Client: Which surface of the target does this binder cover?

Consultant: It covers a patch of strands and loops, edged by helix, where aromatic side chains lie among acidic ones. The target is a 4Fe-4S ferredoxin-type domain-containing protein from Chloroflexota, possibly just one domain of it.

Client: The target sequence is MTSIVRGIYQINVYKELCKACGLCVAWCPQDVLAADAEGYPITPHLAQCINCKLCERHCPDFAIEVIPPEVEVADVQSILHAR

The starting design, a 94-residue minibinder, is GPSPAEAERNLLEANRRVTDLLHRLMNGERADEVARNAERTVRDARGALEEFMRALQEQPASREQLRNFAFLQRAFARSIRQLYELIAELRRNQ

Predicted starting complex, target first:
Amino acid sequence: MTSIVRGIYQINVYKELCKACGLCVAWCPQDVLAADAEGYPITPHLAQCINCKLCERHCPDFAIEVIPPEVEVADVQSILHAR
Amino acid sequence: GPSPAEAERNLLEANRRVTDLLHRLMNGERADEVARNAERTVRDARGALEEFMRALQEQPASREQLRNFAFLQRAFARSIRQLYELIAELRRNQ
Repeated sequence: MTSIVRGIYQINVYKELCKACGLCVAWCPQDVLAADAEGYPITPHLAQCINCKLCERHCPDFAIEVIPPEVEVADVQSILHAR
Repeated sequence: GPSPAEAERNLLEANRRVTDLLHRLMNGERADEVARNAERTVRDARGALEEFMRALQEQPASREQLRNFAFLQRAFARSIRQLYELIAELRRNQ
């Protein structure tokens, strides 16, 4: 059984841990992240995320994570039914 | 026992203590000194996580509360892993 991961990665920020340092924004190679007026990360270009984890790895306060999209069973079932 | 909000705040404090140890190592404190504090600090944070989980199980939990728990559980796992990896790395270089 082969899964195909489809969809948009999710980026969660937990503001109570975040110190608004800007490292996640600076490290993102796909310009997914930007800082709001207070310096907290926001995701104006979320669909560009490639799950590289650089934002997670460079956050010294562990306040940001990238979550894979759900594996869509219908996509897998569509492939199986095409046989 | 604590409310879910109280348990969440306790977990945030406990997690900050874990990340504080990591930052102290990164700032040059001796690995042996930080390691002596690590076991208790990690144990306390695990206890706070379990307490939060129990508080959420004993009453209807909002979707937001469940998301916060899942986030903090993952953040805690990452911080612990980095803490012990750095301790082990520094001890190999003694």

How do they meet?

Consultant: The binder's first and third helices lie across the target's Tyr14 and Phe62. Every structure and every verdict on binding here is computed, not measured.

Client: Each step mutates the running best binder. What does asparagine 15 to methionine do, in the first helix?

Consultant: It is predicted to be helpful and is carried forward. Both side chains only graze the target's Leu17, so the contacts do not explain the gain.

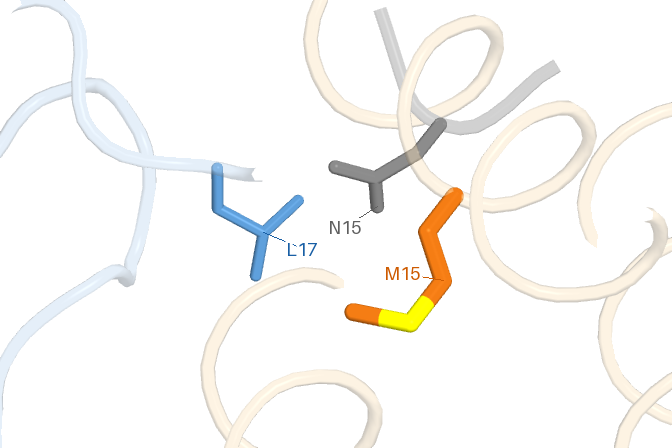
Asparagine 15 to methionine beside target Leu17, with the old side chain gray, the new one orange and the target blue. Only one of the repeated predictions is pictured each time, with dashes for its possible hydrogen bonds; the text counts only contacts that most of the models share.

Client: And leucine 11 to arginine, in the same helix?

Consultant: That is predicted to be harmful, so leucine stays. Neither residue keeps a contact with the target. The binder's Met15 settles against target Leu17 and Phe62, which leaves the setback unexplained.

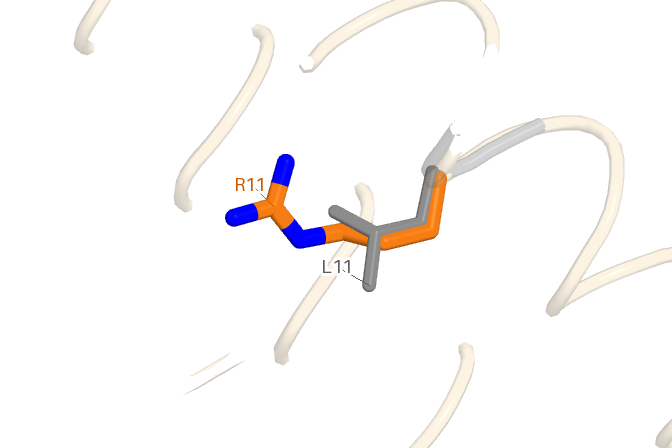
Leucine 11 to arginine, with no target residue near enough to draw.

Client: What about phenylalanine 71 to methionine, in the third helix?

Consultant: It is predicted to be very harmful. The ring rests against the target's Asn12, Tyr14, Ala63, Ile64 and Glu65, and with methionine the binder cannot be placed reliably. A flexible chain probably cannot replace that broad, flat surface.

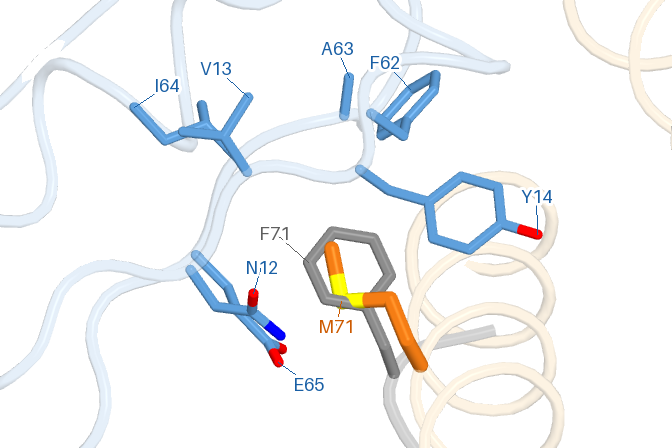
Phenylalanine 71 to methionine among target residues including Asn12, Tyr14, Ala63 and Glu65.

Client: And phenylalanine 71 to lysine?

Consultant: This too is predicted to be very harmful, and again no dependable arrangement emerges. Lysine lacks the ring and brings a charge into a site that seems to want aromatic packing. The binder keeps Phe71.

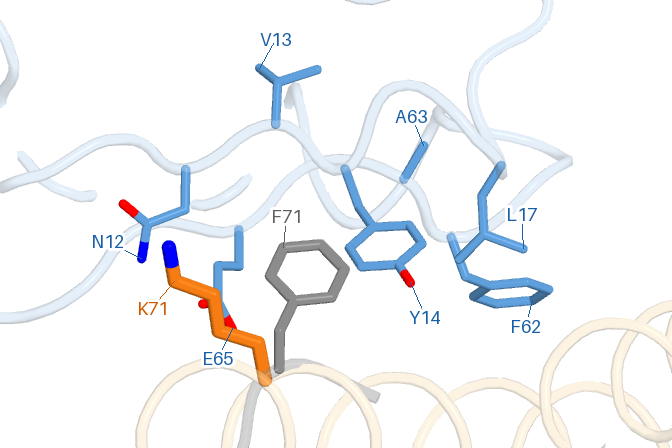
Phenylalanine 71 to lysine, overlaid near target Asn12, Tyr14, Ala63 and Glu65.

Client: How does leucine 22 to alanine fare, in the first helix?

Consultant: The mutation is predicted to be harmful and is dropped. Leucine leans on the target's Phe62, whereas alanine makes no lasting contact, presumably because it is too short.

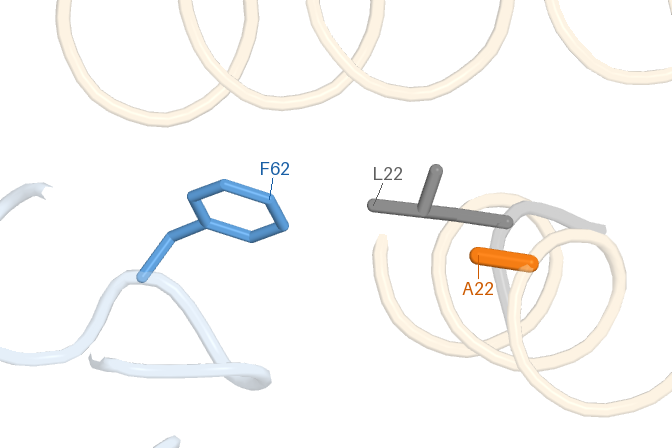
Leucine 22 to alanine beside target Phe62.

Client: What about arginine 16 to alanine, also in that helix?

Consultant: Losing this arginine is predicted to be very harmful, so it stays. It hydrogen bonds to the backbone of the target's Glu16, and with alanine the binder's placement becomes uncertain. That bond may help position the helix.

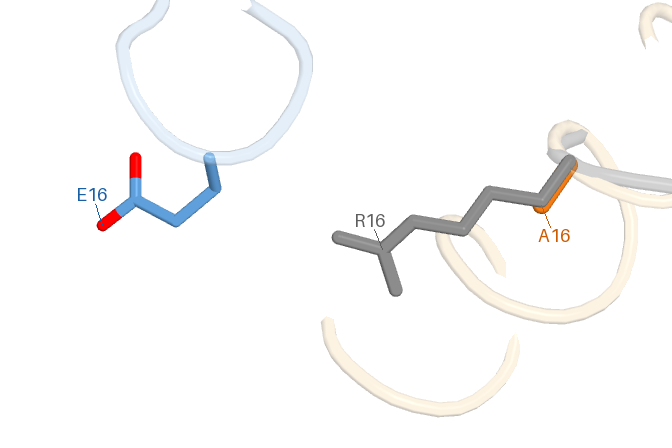
Arginine 16 to alanine, overlaid near target Glu16.

Client: And leucine 12 to valine, a turn earlier?

Consultant: This step is predicted to be very helpful and gives a new running best. Leucine touches the target's Tyr14 and Leu17, while valine keeps only Tyr14. Elsewhere, the binder's Arg78 gains packing and a salt bridge with target Glu56. The smaller side chain may let the helices seat better.

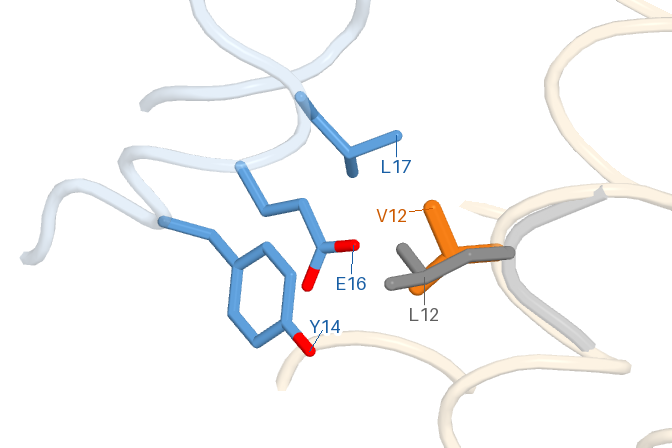
Leucine 12 to valine beside target Tyr14, Glu16 and Leu17.

Client: What comes of glutamate 8 to tryptophan, early in the first helix?

Consultant: It is predicted to be very harmful and is discarded. A hydrogen bond to the target's Tyr14 gives way to one with its Glu16. Other contacts appear along the helix, but the binder's Leu22, His23 and Phe71 lose links to target Phe62, Pro60 and Asn12, respectively. The bulky ring may push the binder out of register.

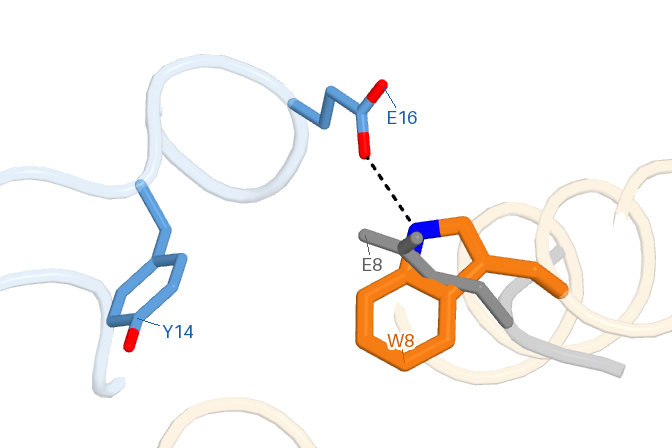
Glutamate 8 to tryptophan beside target Tyr14 and Glu16.

Client: In the third helix, what about arginine 74 to glutamate?

Consultant: Reversing the charge is predicted to be very harmful. The salt bridge to the target's Glu65 disappears, and the new acid, probably repelled, finds no partner. Despite some gains elsewhere, the binder's Phe71 also slips off target Asn12 and Ile64.

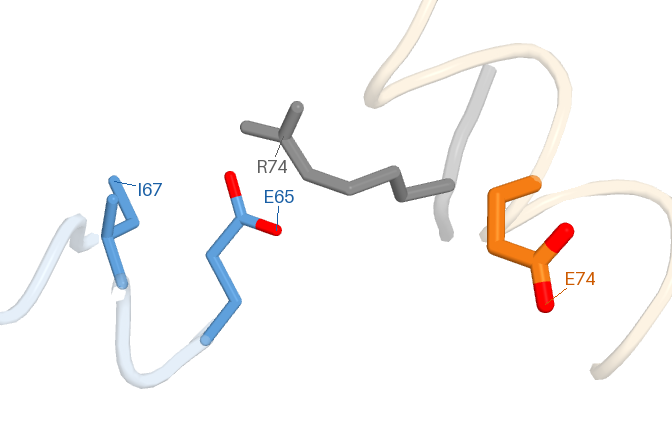
Arginine 74 to glutamate near target Glu65 and Ile67.

Client: And arginine 74 to phenylalanine?

Consultant: That is also predicted to be very harmful, so arginine remains. The ring makes no stable contact in place of the salt bridge, and the binder's Phe71 loses the same two partners. Since a neutral residue also fares badly, the missing positive charge likely matters, beyond any repulsion.

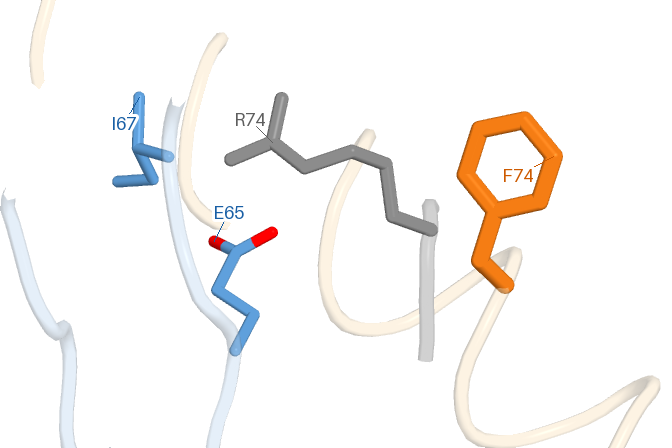
Arginine 74 to phenylalanine near target Glu65 and Ile67.

Client: What does leucine 72 to phenylalanine do, in the same helix?

Consultant: It is predicted to be very harmful. Leucine touches the target's Tyr14, and phenylalanine reaches its Leu17 as well. However, the binder's Phe71 loses target Asn12 and Ile64, and binder Arg78 stops packing against target Glu56. The extra bulk seems to add contacts at the expense of more valuable ones.

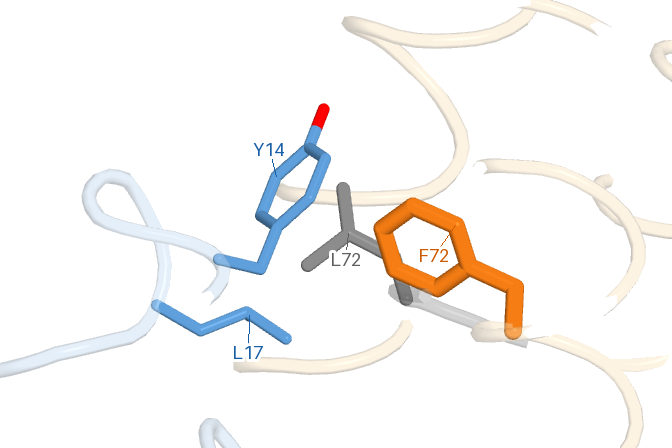
Leucine 72 to phenylalanine beside target Tyr14 and Leu17.

Client: And leucine 72 to tyrosine?

Consultant: Tyrosine is likewise predicted to be very harmful, and leucine is retained. The modelled complex is too uncertain to give contacts, but both results suggest that a ring crowds the space beside the target's Tyr14.

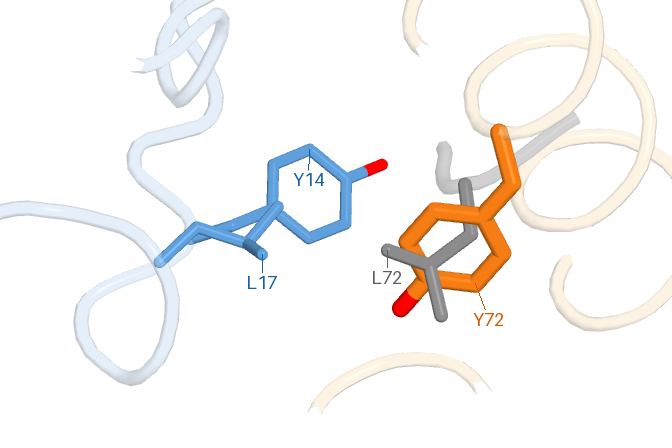
Leucine 72 to tyrosine beside target Tyr14 and Leu17.

Client: Back in the first helix, how about threonine 19 to isoleucine?

Consultant: This mutation is predicted to be helpful and joins the running best. Threonine already touches the target's Phe62, and isoleucine keeps that contact while adding its neighbor Asp61. A similarly branched but larger, more hydrophobic side chain probably covers this loop better.

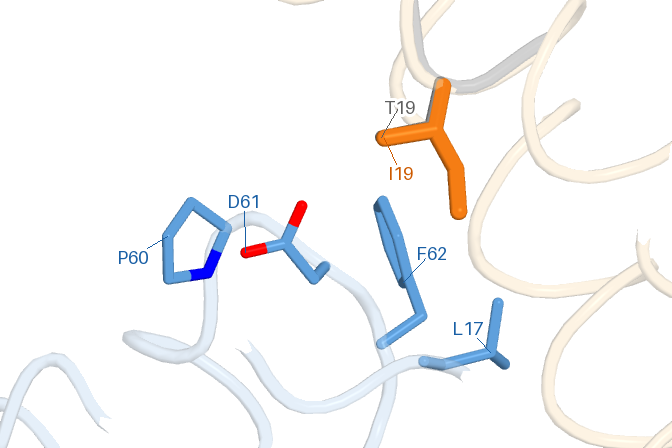
Threonine 19 to isoleucine near target Leu17, Pro60, Asp61 and Phe62.

Client: What happens with arginine 74 to alanine?

Consultant: It is predicted to be very harmful and is not kept. In the running best, this arginine forms salt bridges with both Glu65 and Asp75 of the target. Alanine reaches neither, which supports the idea that this acidic spot needs a positive partner.

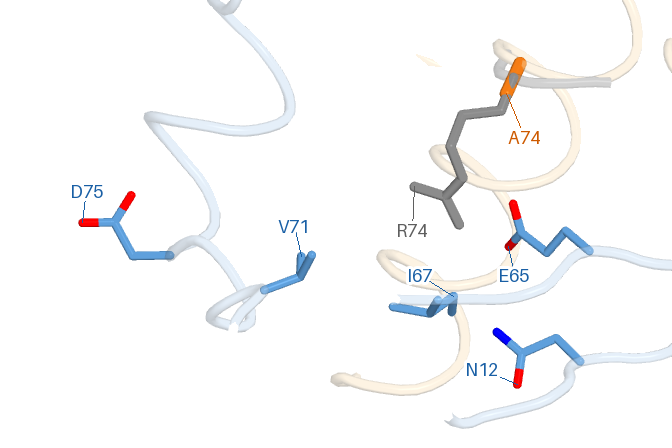
Arginine 74 to alanine near target residues including Glu65 and Asp75.

Client: And glutamine 82 to arginine, further along the third helix?

Consultant: The swap is predicted to be harmless but neutral, so glutamine stays. Both residues lie against the target's Phe62. Arginine adds a hydrogen bond to the backbone of target Arg57, with no evident benefit.

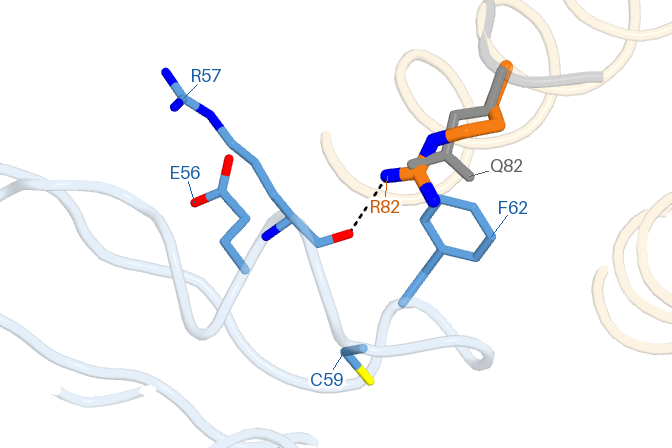
Glutamine 82 to arginine near target Glu56, Arg57, Cys59 and Phe62.

Client: What about arginine 78 to tryptophan, a turn earlier?

Consultant: That is predicted to be very harmful. Arginine lies along the target's Glu56 and Phe62 and hydrogen bonds to the backbone of its Ile64. Tryptophan keeps only Phe62, and a new contact between binder Val12 and target Glu16 does not compensate.

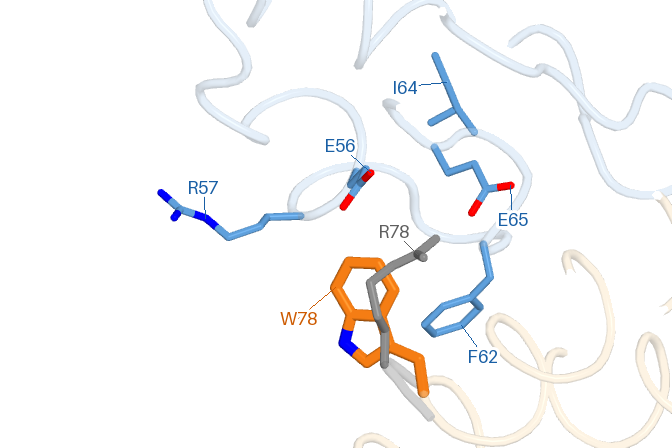
Arginine 78 to tryptophan near target residues including Glu56, Phe62 and Ile64.

Client: And arginine 78 to methionine?

Consultant: Methionine is predicted to be very harmful as well, so arginine stays. It also touches only the target's Phe62. Packing alone appears insufficient here, and arginine's charged, hydrogen-bonding tip is probably what both replacements lack.

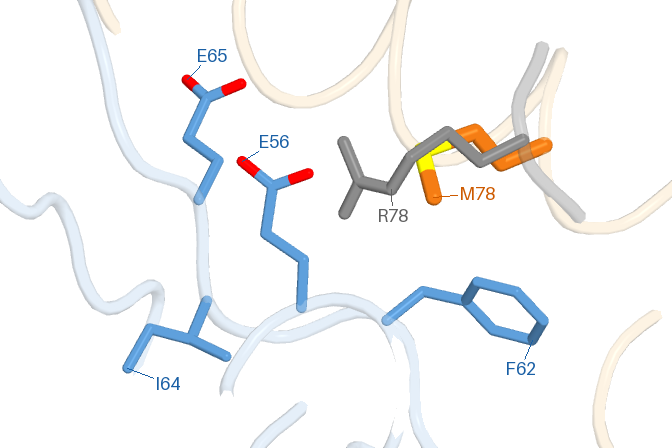
Arginine 78 to methionine near target Glu56, Phe62, Ile64 and Glu65.

Client: Which design is best overall?

Consultant: It combines asparagine 15 to methionine, leucine 12 to valine and threonine 19 to isoleucine. It is predicted to bind far better than the start, with a confidently modelled interface. Its sequence is GPSPAEAERNLVEAMRRVIDLLHRLMNGERADEVARNAERTVRDARGALEEFMRALQEQPASREQLRNFAFLQRAFARSIRQLYELIAELRRNQ

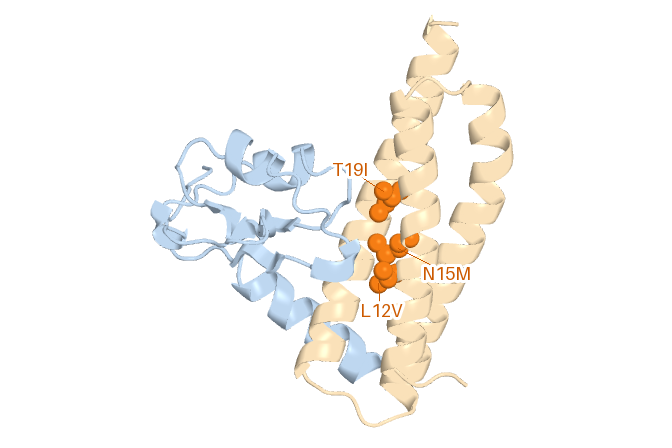
The final complex, with the target pale blue, the binder pale orange and the side chains that differ from the start as orange spheres.

Client: So what does this target want from a binder?

Consultant: The predictions favor closely fitted hydrophobic packing around two target rings. At the target's Tyr14, that means the binder's aromatic Phe71, compact Val12 and aliphatic Leu72. At the target's Phe62, it means the binder's Ile19 and Leu22. Binder Met15 and Leu11 are also preferred, for unclear reasons.

They also favor arginines around that core: binder Arg16 for the backbone of target Glu16, binder Arg74 for target Glu65 and Asp75, and binder Arg78 for target Glu56 and the Ile64 backbone. Binder position 82 accepts glutamine or arginine. The binder's Leu66, Arg67, Phe69 and Ala70 meet the target's last helix too, though no step tests them.

The predictions argue against replacing the binder's Phe71 or the arginines at 16, 74 and 78, shortening its Leu22, or putting bulky rings at its positions 8 and 72, even when those rings bring new contacts.